# Substitutions in a minibinder against an SXP/RAL-2 family protein

The target, an SXP/RAL-2 protein with an Ani s 5-like cation-binding domain, from Strongyloidea: MLKWFLYIYFTGIGIVTSSPKSEIPCGLPPFVTKLPQKQNDQLKKVWANYQVGNTCENEQKITFDIIGTLTEAERAAIFDVESEMSGDDHFRTTPRFIVLISPEVKEGFDAIWLDDELNADVKQNQLLKFAKQNFDKEQMESFNSWMSAITMAQKEIDQRINDLSSKAKELFEKLTKIRKEESKLLKSLTPELHKELDGLI

The starting binder, 87 residues in three helices: MSRRSRRREKRREKLEDLVYLFRLYAPNFARKAMEALEKGSEEAKEAAKEIFEEMRELFALLKGFEDPPPDIEEEFKRAERWIKENS

Modelled complex:
């Protein structure tokens, strides 16, 4: 005999909320263009004859199975926001492995990683200290791999800056100052001012 | 368009992708969880655990963006409770 808890859970999955039908993922996934051609074509066929307003349990099951055929790397392209970002975004975005540990670890890591006042050497040393105090073996391996990638990207950027013409270097320095002042202003916004400026900045 | 506006649009797009995936995974978790209970199947139980790990990753990523929709938060808590009781 099923327990009341399991009965409620089991019967409520499709009907727990009196939500509009739009909360059910009926239709082509929004990320279909990010998928390999094989899965892209398969999903387009699954949804080709679907009429809006109908139930879609069969289409959802087939969609789930198709998504299940992705490799780990292909699946990560959908989940990992960092894989779509430019080089500047890499230096401003919390790495995925940190987000997945815990809110407390993320907060502590970001307090160092996203601090614009720390120079690169100090930041690296503080991140390494944080990692040694908070990460298990597997997390430490992820951190070392990430730190190596960031260090290599920084060396490439530094070399490109060193190779700039005098005029380009002057412009780059001016743009860097502007970006730093913008970041400082944005960090000083109250929640009220941030809301008032929403959509303008 | 400013660089900040383009980043907001990309963030919104990724949020939509994550919400879609979670809502796709949750019914399939429930199907395997029910199969495990009805048949006493260890194979279905392991499949449910695997789906739950994907849901956990999706939920963590969603929390990094903004508060998840209430139905997603409730669904995740139910799945987490099931895993805890059937681990």

The site combined a proline-rich target loop (P25, P29, P30) with a hydrophobic surface (F31, F64, I78, F79) bordered by charges. The binder's first helix lay across it, with Y20 on the prolines, L18 and L21 on target F79, L24 and Y25 on target F64, and D17 paired with target K34. All structures and outcomes here come from prediction, and real binding may differ. Below, residues are the binder's unless marked as the target's.

1. R4L+R78K+R81K scored below the starting design. L4 found target E182, while the lysines in helix 3 made little or no contact. The binder shifted and both L18 and L58 left target F79, perhaps costing more hydrophobic packing than was gained elsewhere.

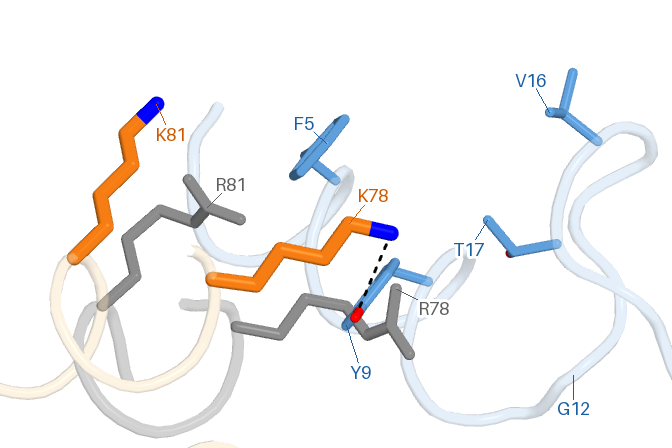
R78K and R81K near target Y9, G12 and T17, with old side chains gray, new ones orange and target residues blue. Only one of the repeated predictions is pictured each time, with dashes for its possible hydrogen bonds; the text goes by what most predictions agree on, which may be fewer bonds.

2. K14W+E57M+A79Y was predicted to bind far worse, and could not be placed with confidence. K14 had hydrogen-bonded to the target I78 backbone and leaned on target V81, whereas the other two positions were hardly involved. A rigid indole probably could not mimic that flexible lysine, though the substitutions were not separated.

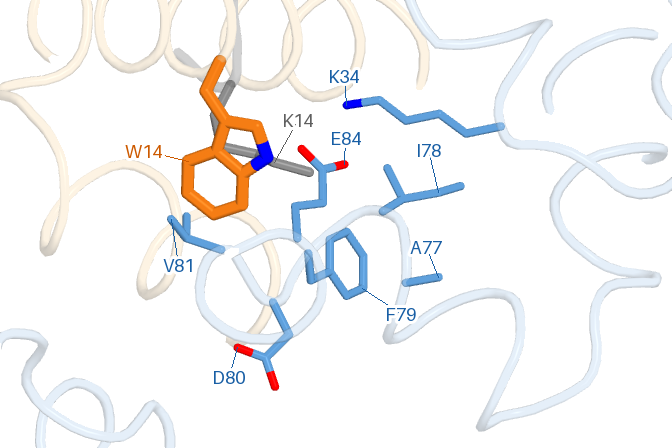
K14W laid onto the earlier pose, beside target K34, I78 and V81.

3. With Y20F+G40K, predicted affinity fell. Phenylalanine kept the packing on the target's prolines and F31 but had no hydroxyl to bond to the target G27 backbone. Since position 40 stayed off the interface, that missing bond was the likelier cause.

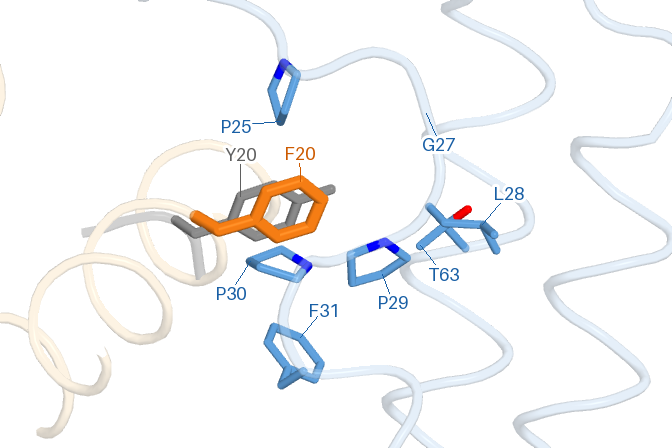
Y20F with target P25, G27, P29, P30 and F31.

4. Y25L+D71P+E74Q brought a large predicted loss, with no reliable pose. It removed an aromatic partner of target F64 and put a proline into helix 3. Either might have outweighed any relief from taking D71's charge away from target E23.

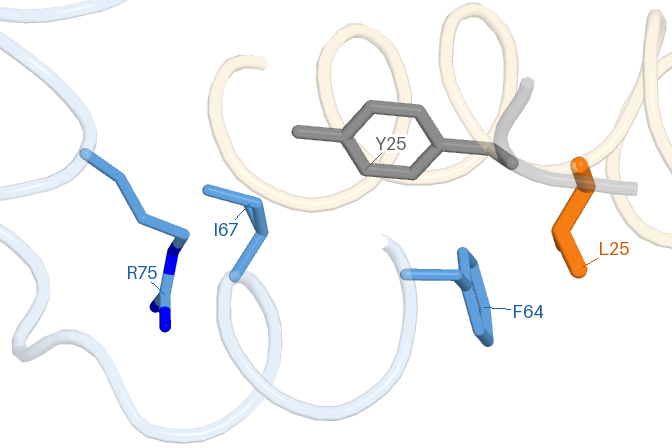
Y25L with target F64, I67 and R75.

5. P27A scored above the starting design and became the current lead. The proline had made no stable contact and alanine only grazed target Q60, so the benefit was probably indirect: restoring a backbone NH could regularize the binding helix. The binder shifted, giving R4 a salt bridge to target E182, while L21 left target F31 and L58 left target F79.

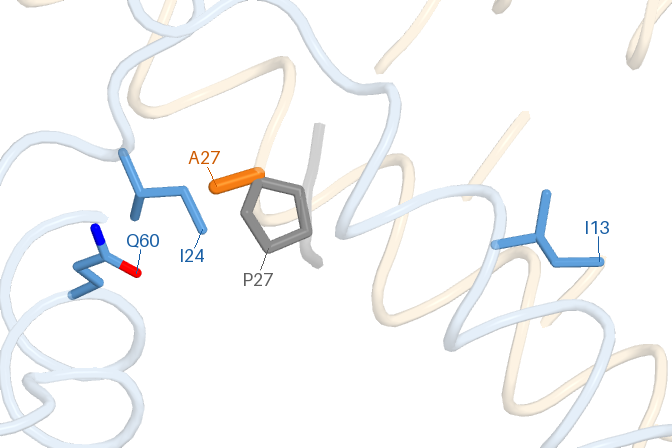
P27A near target I24 and Q60.

6. Predicted affinity fell sharply with R3D+R23D. Position 3 no longer set a positive charge near target R179, but the short, acidic D23 lost the arginine's packing on target E23 and P25. Repulsion by that glutamate may have contributed, and the shifted binder also lost K14's bond to target I78.

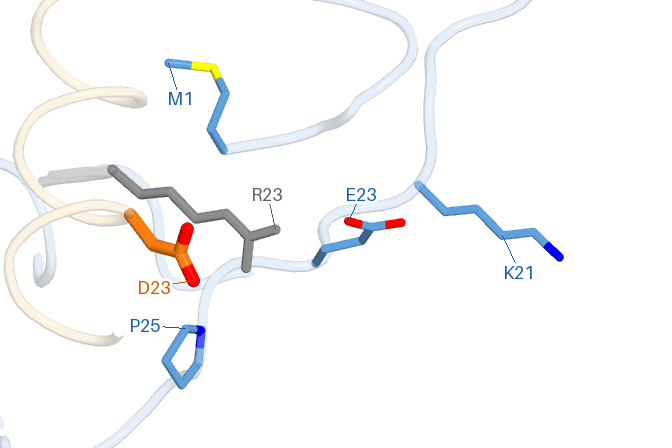
R23D with target E23 and P25.

7. L24F alone scored far below the current lead and left the binding mode uncertain. Leucine had nestled against target Q60, T63 and F64. That space apparently suited a branched aliphatic side chain and could not take a larger, flat ring.

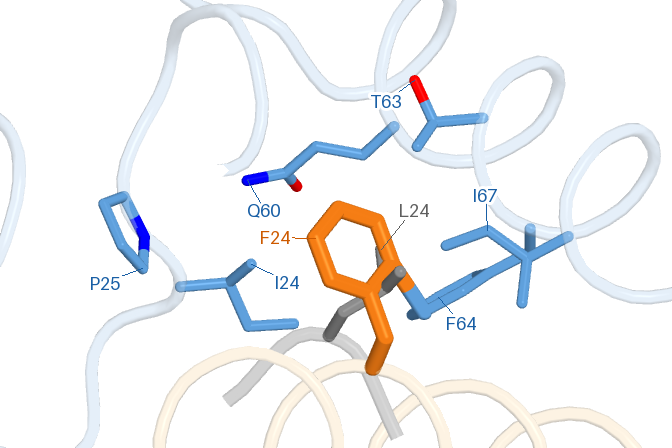
L24F among target Q60, T63, F64 and I67.

8. R3V+D17Q+D71Q was predicted to bind worse. Q17 still touched target F31, but its salt bridge to target K34 became a neutral, presumably weaker, hydrogen bond. V3 and Q71 held no contacts, and Y25 lost a hydrogen bond to target R75.

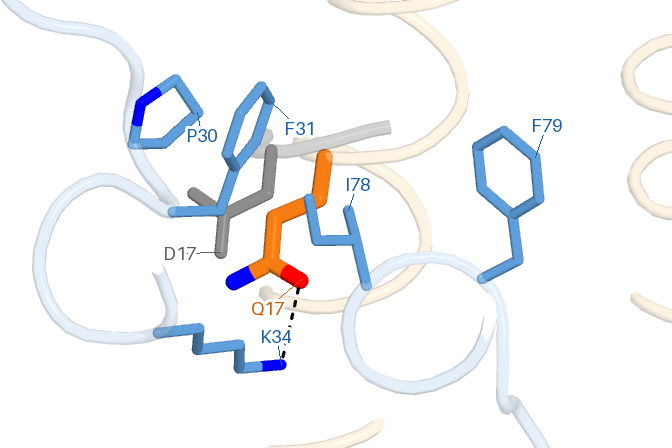
D17Q with target P30, F31 and K34.

9. For Y20K+R23W+N28G the predicted loss was large, and no dependable complex emerged. All three positions had been in contact: Y20 and R23 with the target's proline-rich loop, N28 with target F64. Lysine offered no ring to stack on prolines, tryptophan added bulk and glycine tends to loosen helices, so any could have been responsible.

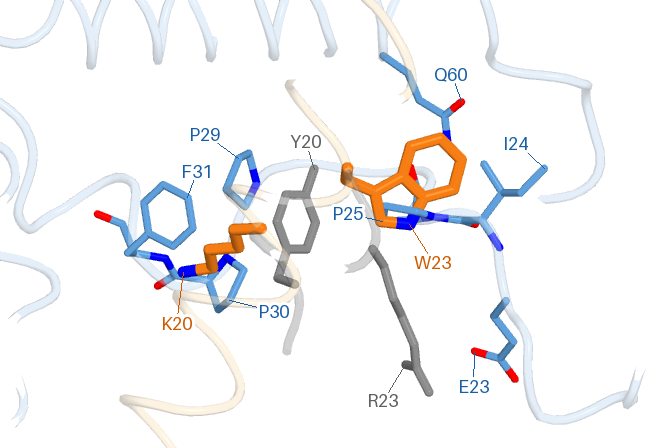
Y20K and R23W laid onto the earlier pose, by target E23, P25, P29 and P30.

10. E13L+E16K scored well below the current lead. Leucine gave up E13's salt bridge to target K34, while K16 still rested on target P30. The pair made this stretch of helix more positive, which may have been unwelcome beside the target lysine.

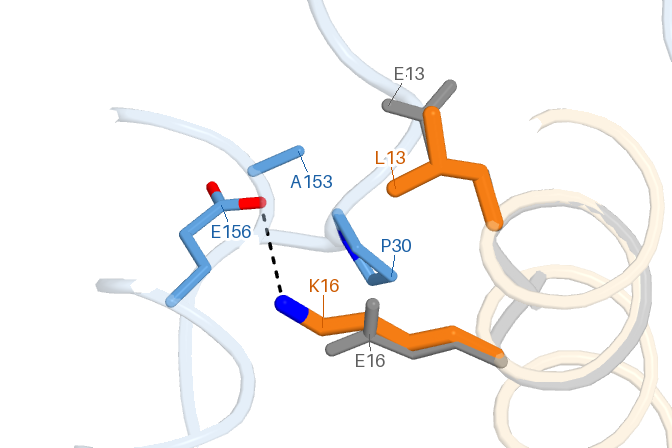
E13L and E16K near target P30, with the old binder laid onto the new pose.

11. R8P+L21I lowered predicted affinity steeply. I21 kept target F79 but exchanged target I67 for F31, and R4 lost its bridge to target E182. A proline in helix 1 could have displaced the N-terminal end, so the isoleucine could not be judged separately.

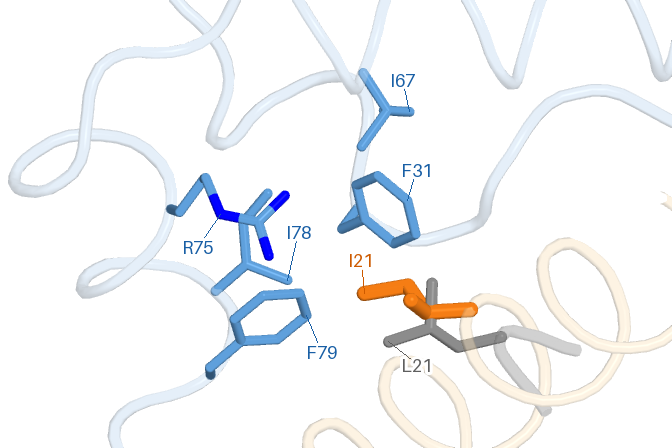
L21I with target F31, I67 and F79.

12. E16L+L18A+E38K was predicted to bind much worse. L16 only brushed target P30, and K38 touched nothing. A18 still reached target F79 but presumably buried less of its ring, and in the altered pose K14 and F65 lost their holds on target I78 and V81, respectively.

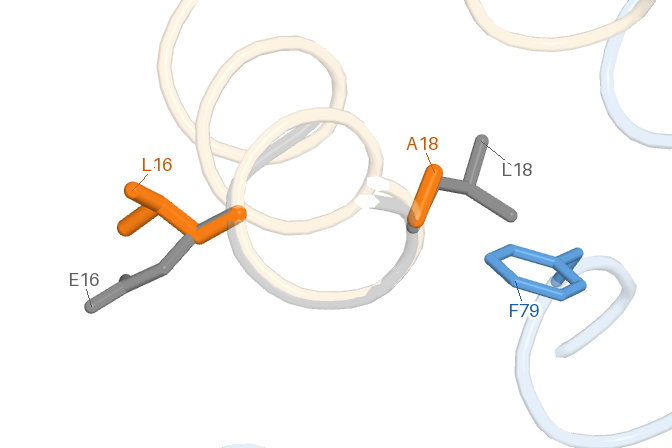
L18A and E16L with target F79, the old binder laid onto the new pose.

13. E13D gave a predicted loss. The charge was unchanged, but the side chain, one methylene shorter, no longer bridged to target K34. Reach seemed to matter in this pose, although aspartate's poorer helix propensity could also have contributed.

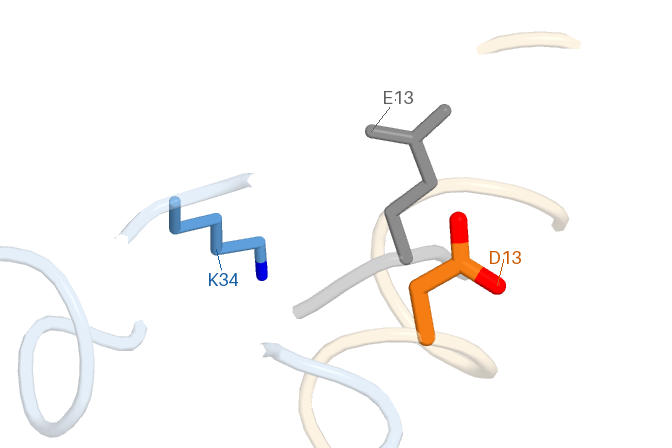
E13D and target K34.

14. Under L18V+E38Y+A60L, predicted affinity fell a long way and the model found no convincing pose. Valine shortened the side chain facing target F79, and leucine enlarged one already against target L100. Lost packing and crowding were both plausible; E38 had been outside the interface.

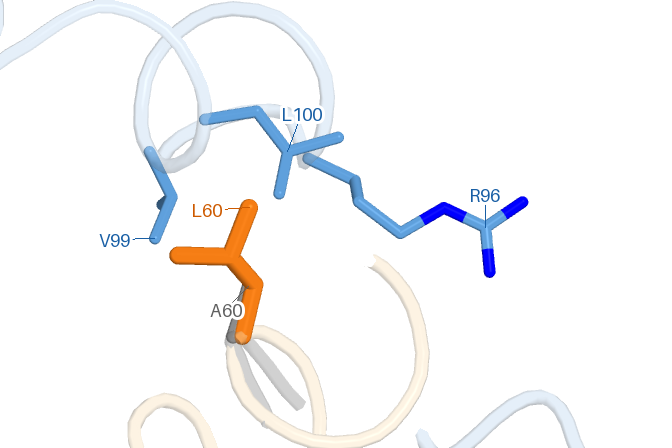
A60L laid onto the earlier pose, near target R96, V99 and L100.

15. L61K+E75R+R78K produced a predicted gain and became the current lead, retaining P27A. Position 61 traded packing on target R96 for a salt bridge to target D80, R75 paired with target E23, and K78 made only glancing contact. K14 added a bond to the target D80 backbone as R4 let go of target E182. Matching acidic residues at both ends of the site probably helped, though no single substitution could be credited.

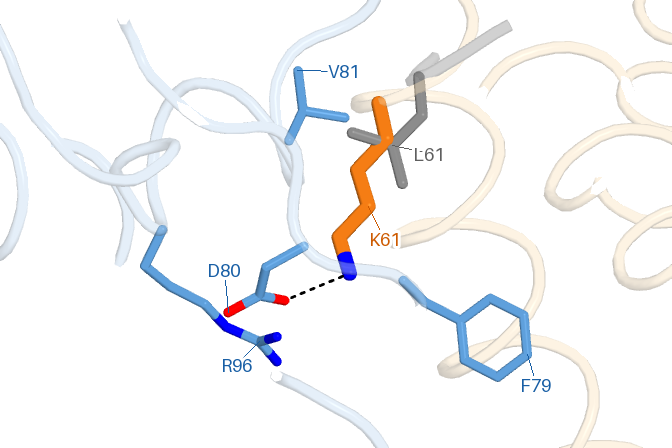
L61K with target D80, V81 and R96.

16. E13P+R31D scored far below the new lead. D31 formed salt bridges to target K21 and K61, and P13 met target F79, yet both K14 and Y20 lost their hydrogen bonds to the target backbone. Proline may have distorted the binding helix by more than the new pairs could repay.

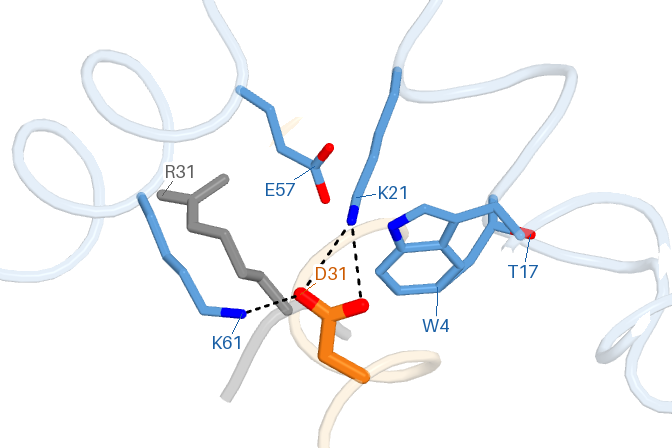
R31D with target K21, E57 and K61.

17. R11Y+A27Q+M34W left predicted affinity about level, and was not carried forward. Y11 lay against target M85, Q27 touched target I24 and hydrogen-bonded to target Q60, and W34 found no partner. These additions were perhaps offset by the loss of Y20's bond to target G27 and K14's to target D80.

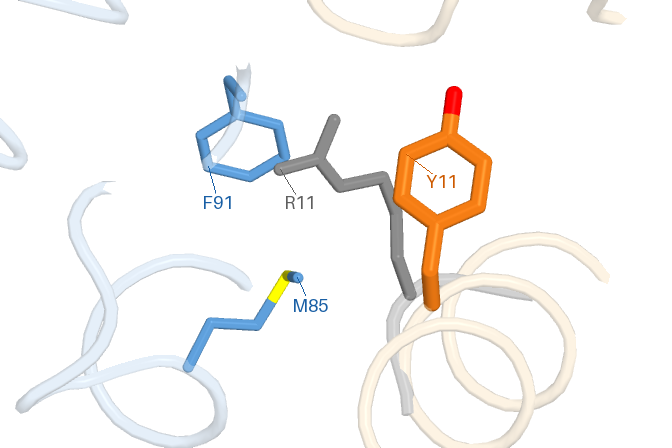
R11Y near target M85 and F91, with the old binder laid onto the new pose.

18. N28Q+L37A was predicted to bind better and took over as the current lead. Q28 packed on target F64 as asparagine had, and A37 dropped a marginal contact with target F10. The clearest change was at R31, which settled against target E57 and Q60 and hydrogen-bonded to the latter. Both new residues favor helices and may have helped to position it.

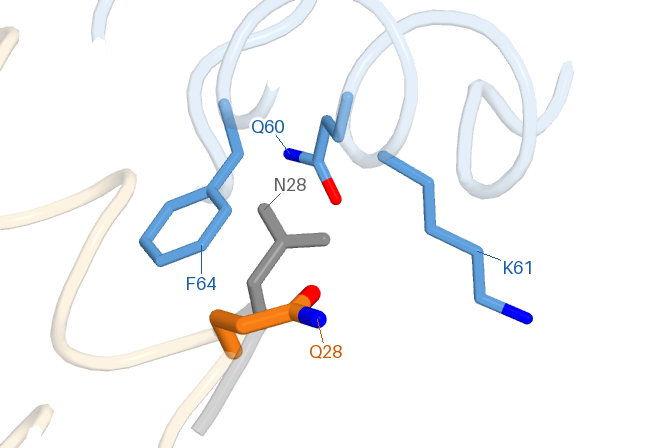
N28Q with target Q60, K61 and F64.

The best design carried P27A+N28Q+L37A+L61K+E75R+R78K and scored far above the start, with a confidently predicted interface: MSRRSRRREKRREKLEDLVYLFRLYAAQFARKAMEAAEKGSEEAKEAAKEIFEEMRELFAKLKGFEDPPPDIEERFKKAERWIKENS

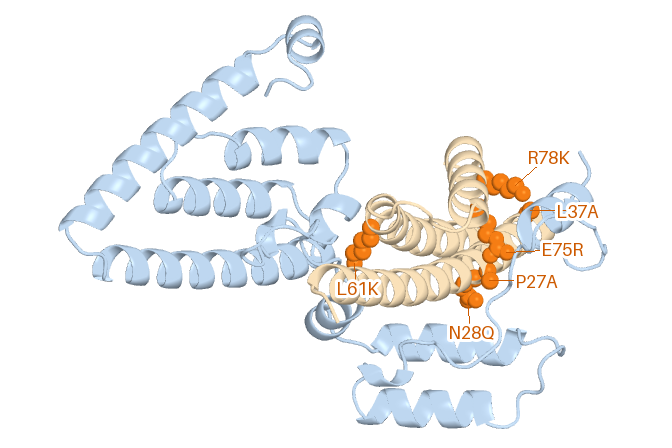
The final complex, with the target pale blue, the binder pale orange and side chains that differ from the start as orange spheres.

For this target, the predictions favor a regular first helix with a closely fitted hydrophobic face: leucines at 18 and 21 on target F79, leucine at 24 against target Q60, T63 and F64, and Y25 and Q28 beside that same F64. Tyrosine suits position 20, its ring on the target prolines and its hydroxyl on the target G27 backbone. Of these, only position 24 was tested alone.

Around that core they favor long or well-placed polar side chains: K14 for the target I78 and D80 backbone, D17 for target K34, R23 along target E23 and P25, R31 for target E57 and Q60, and K61 for target D80. Glutamate was preferred to aspartate at 13, and R75 came with a predicted gain, although neither held a salt bridge in the final model.

The predictions argue against proline in the binding helix, a phenylalanine ring at 24 and, more tentatively, smaller residues at 18 or neutralizing D17. Extra contacts at the rim brought no predicted benefit when they came at the expense of hydrogen bonds from K14 and Y20 to the target backbone.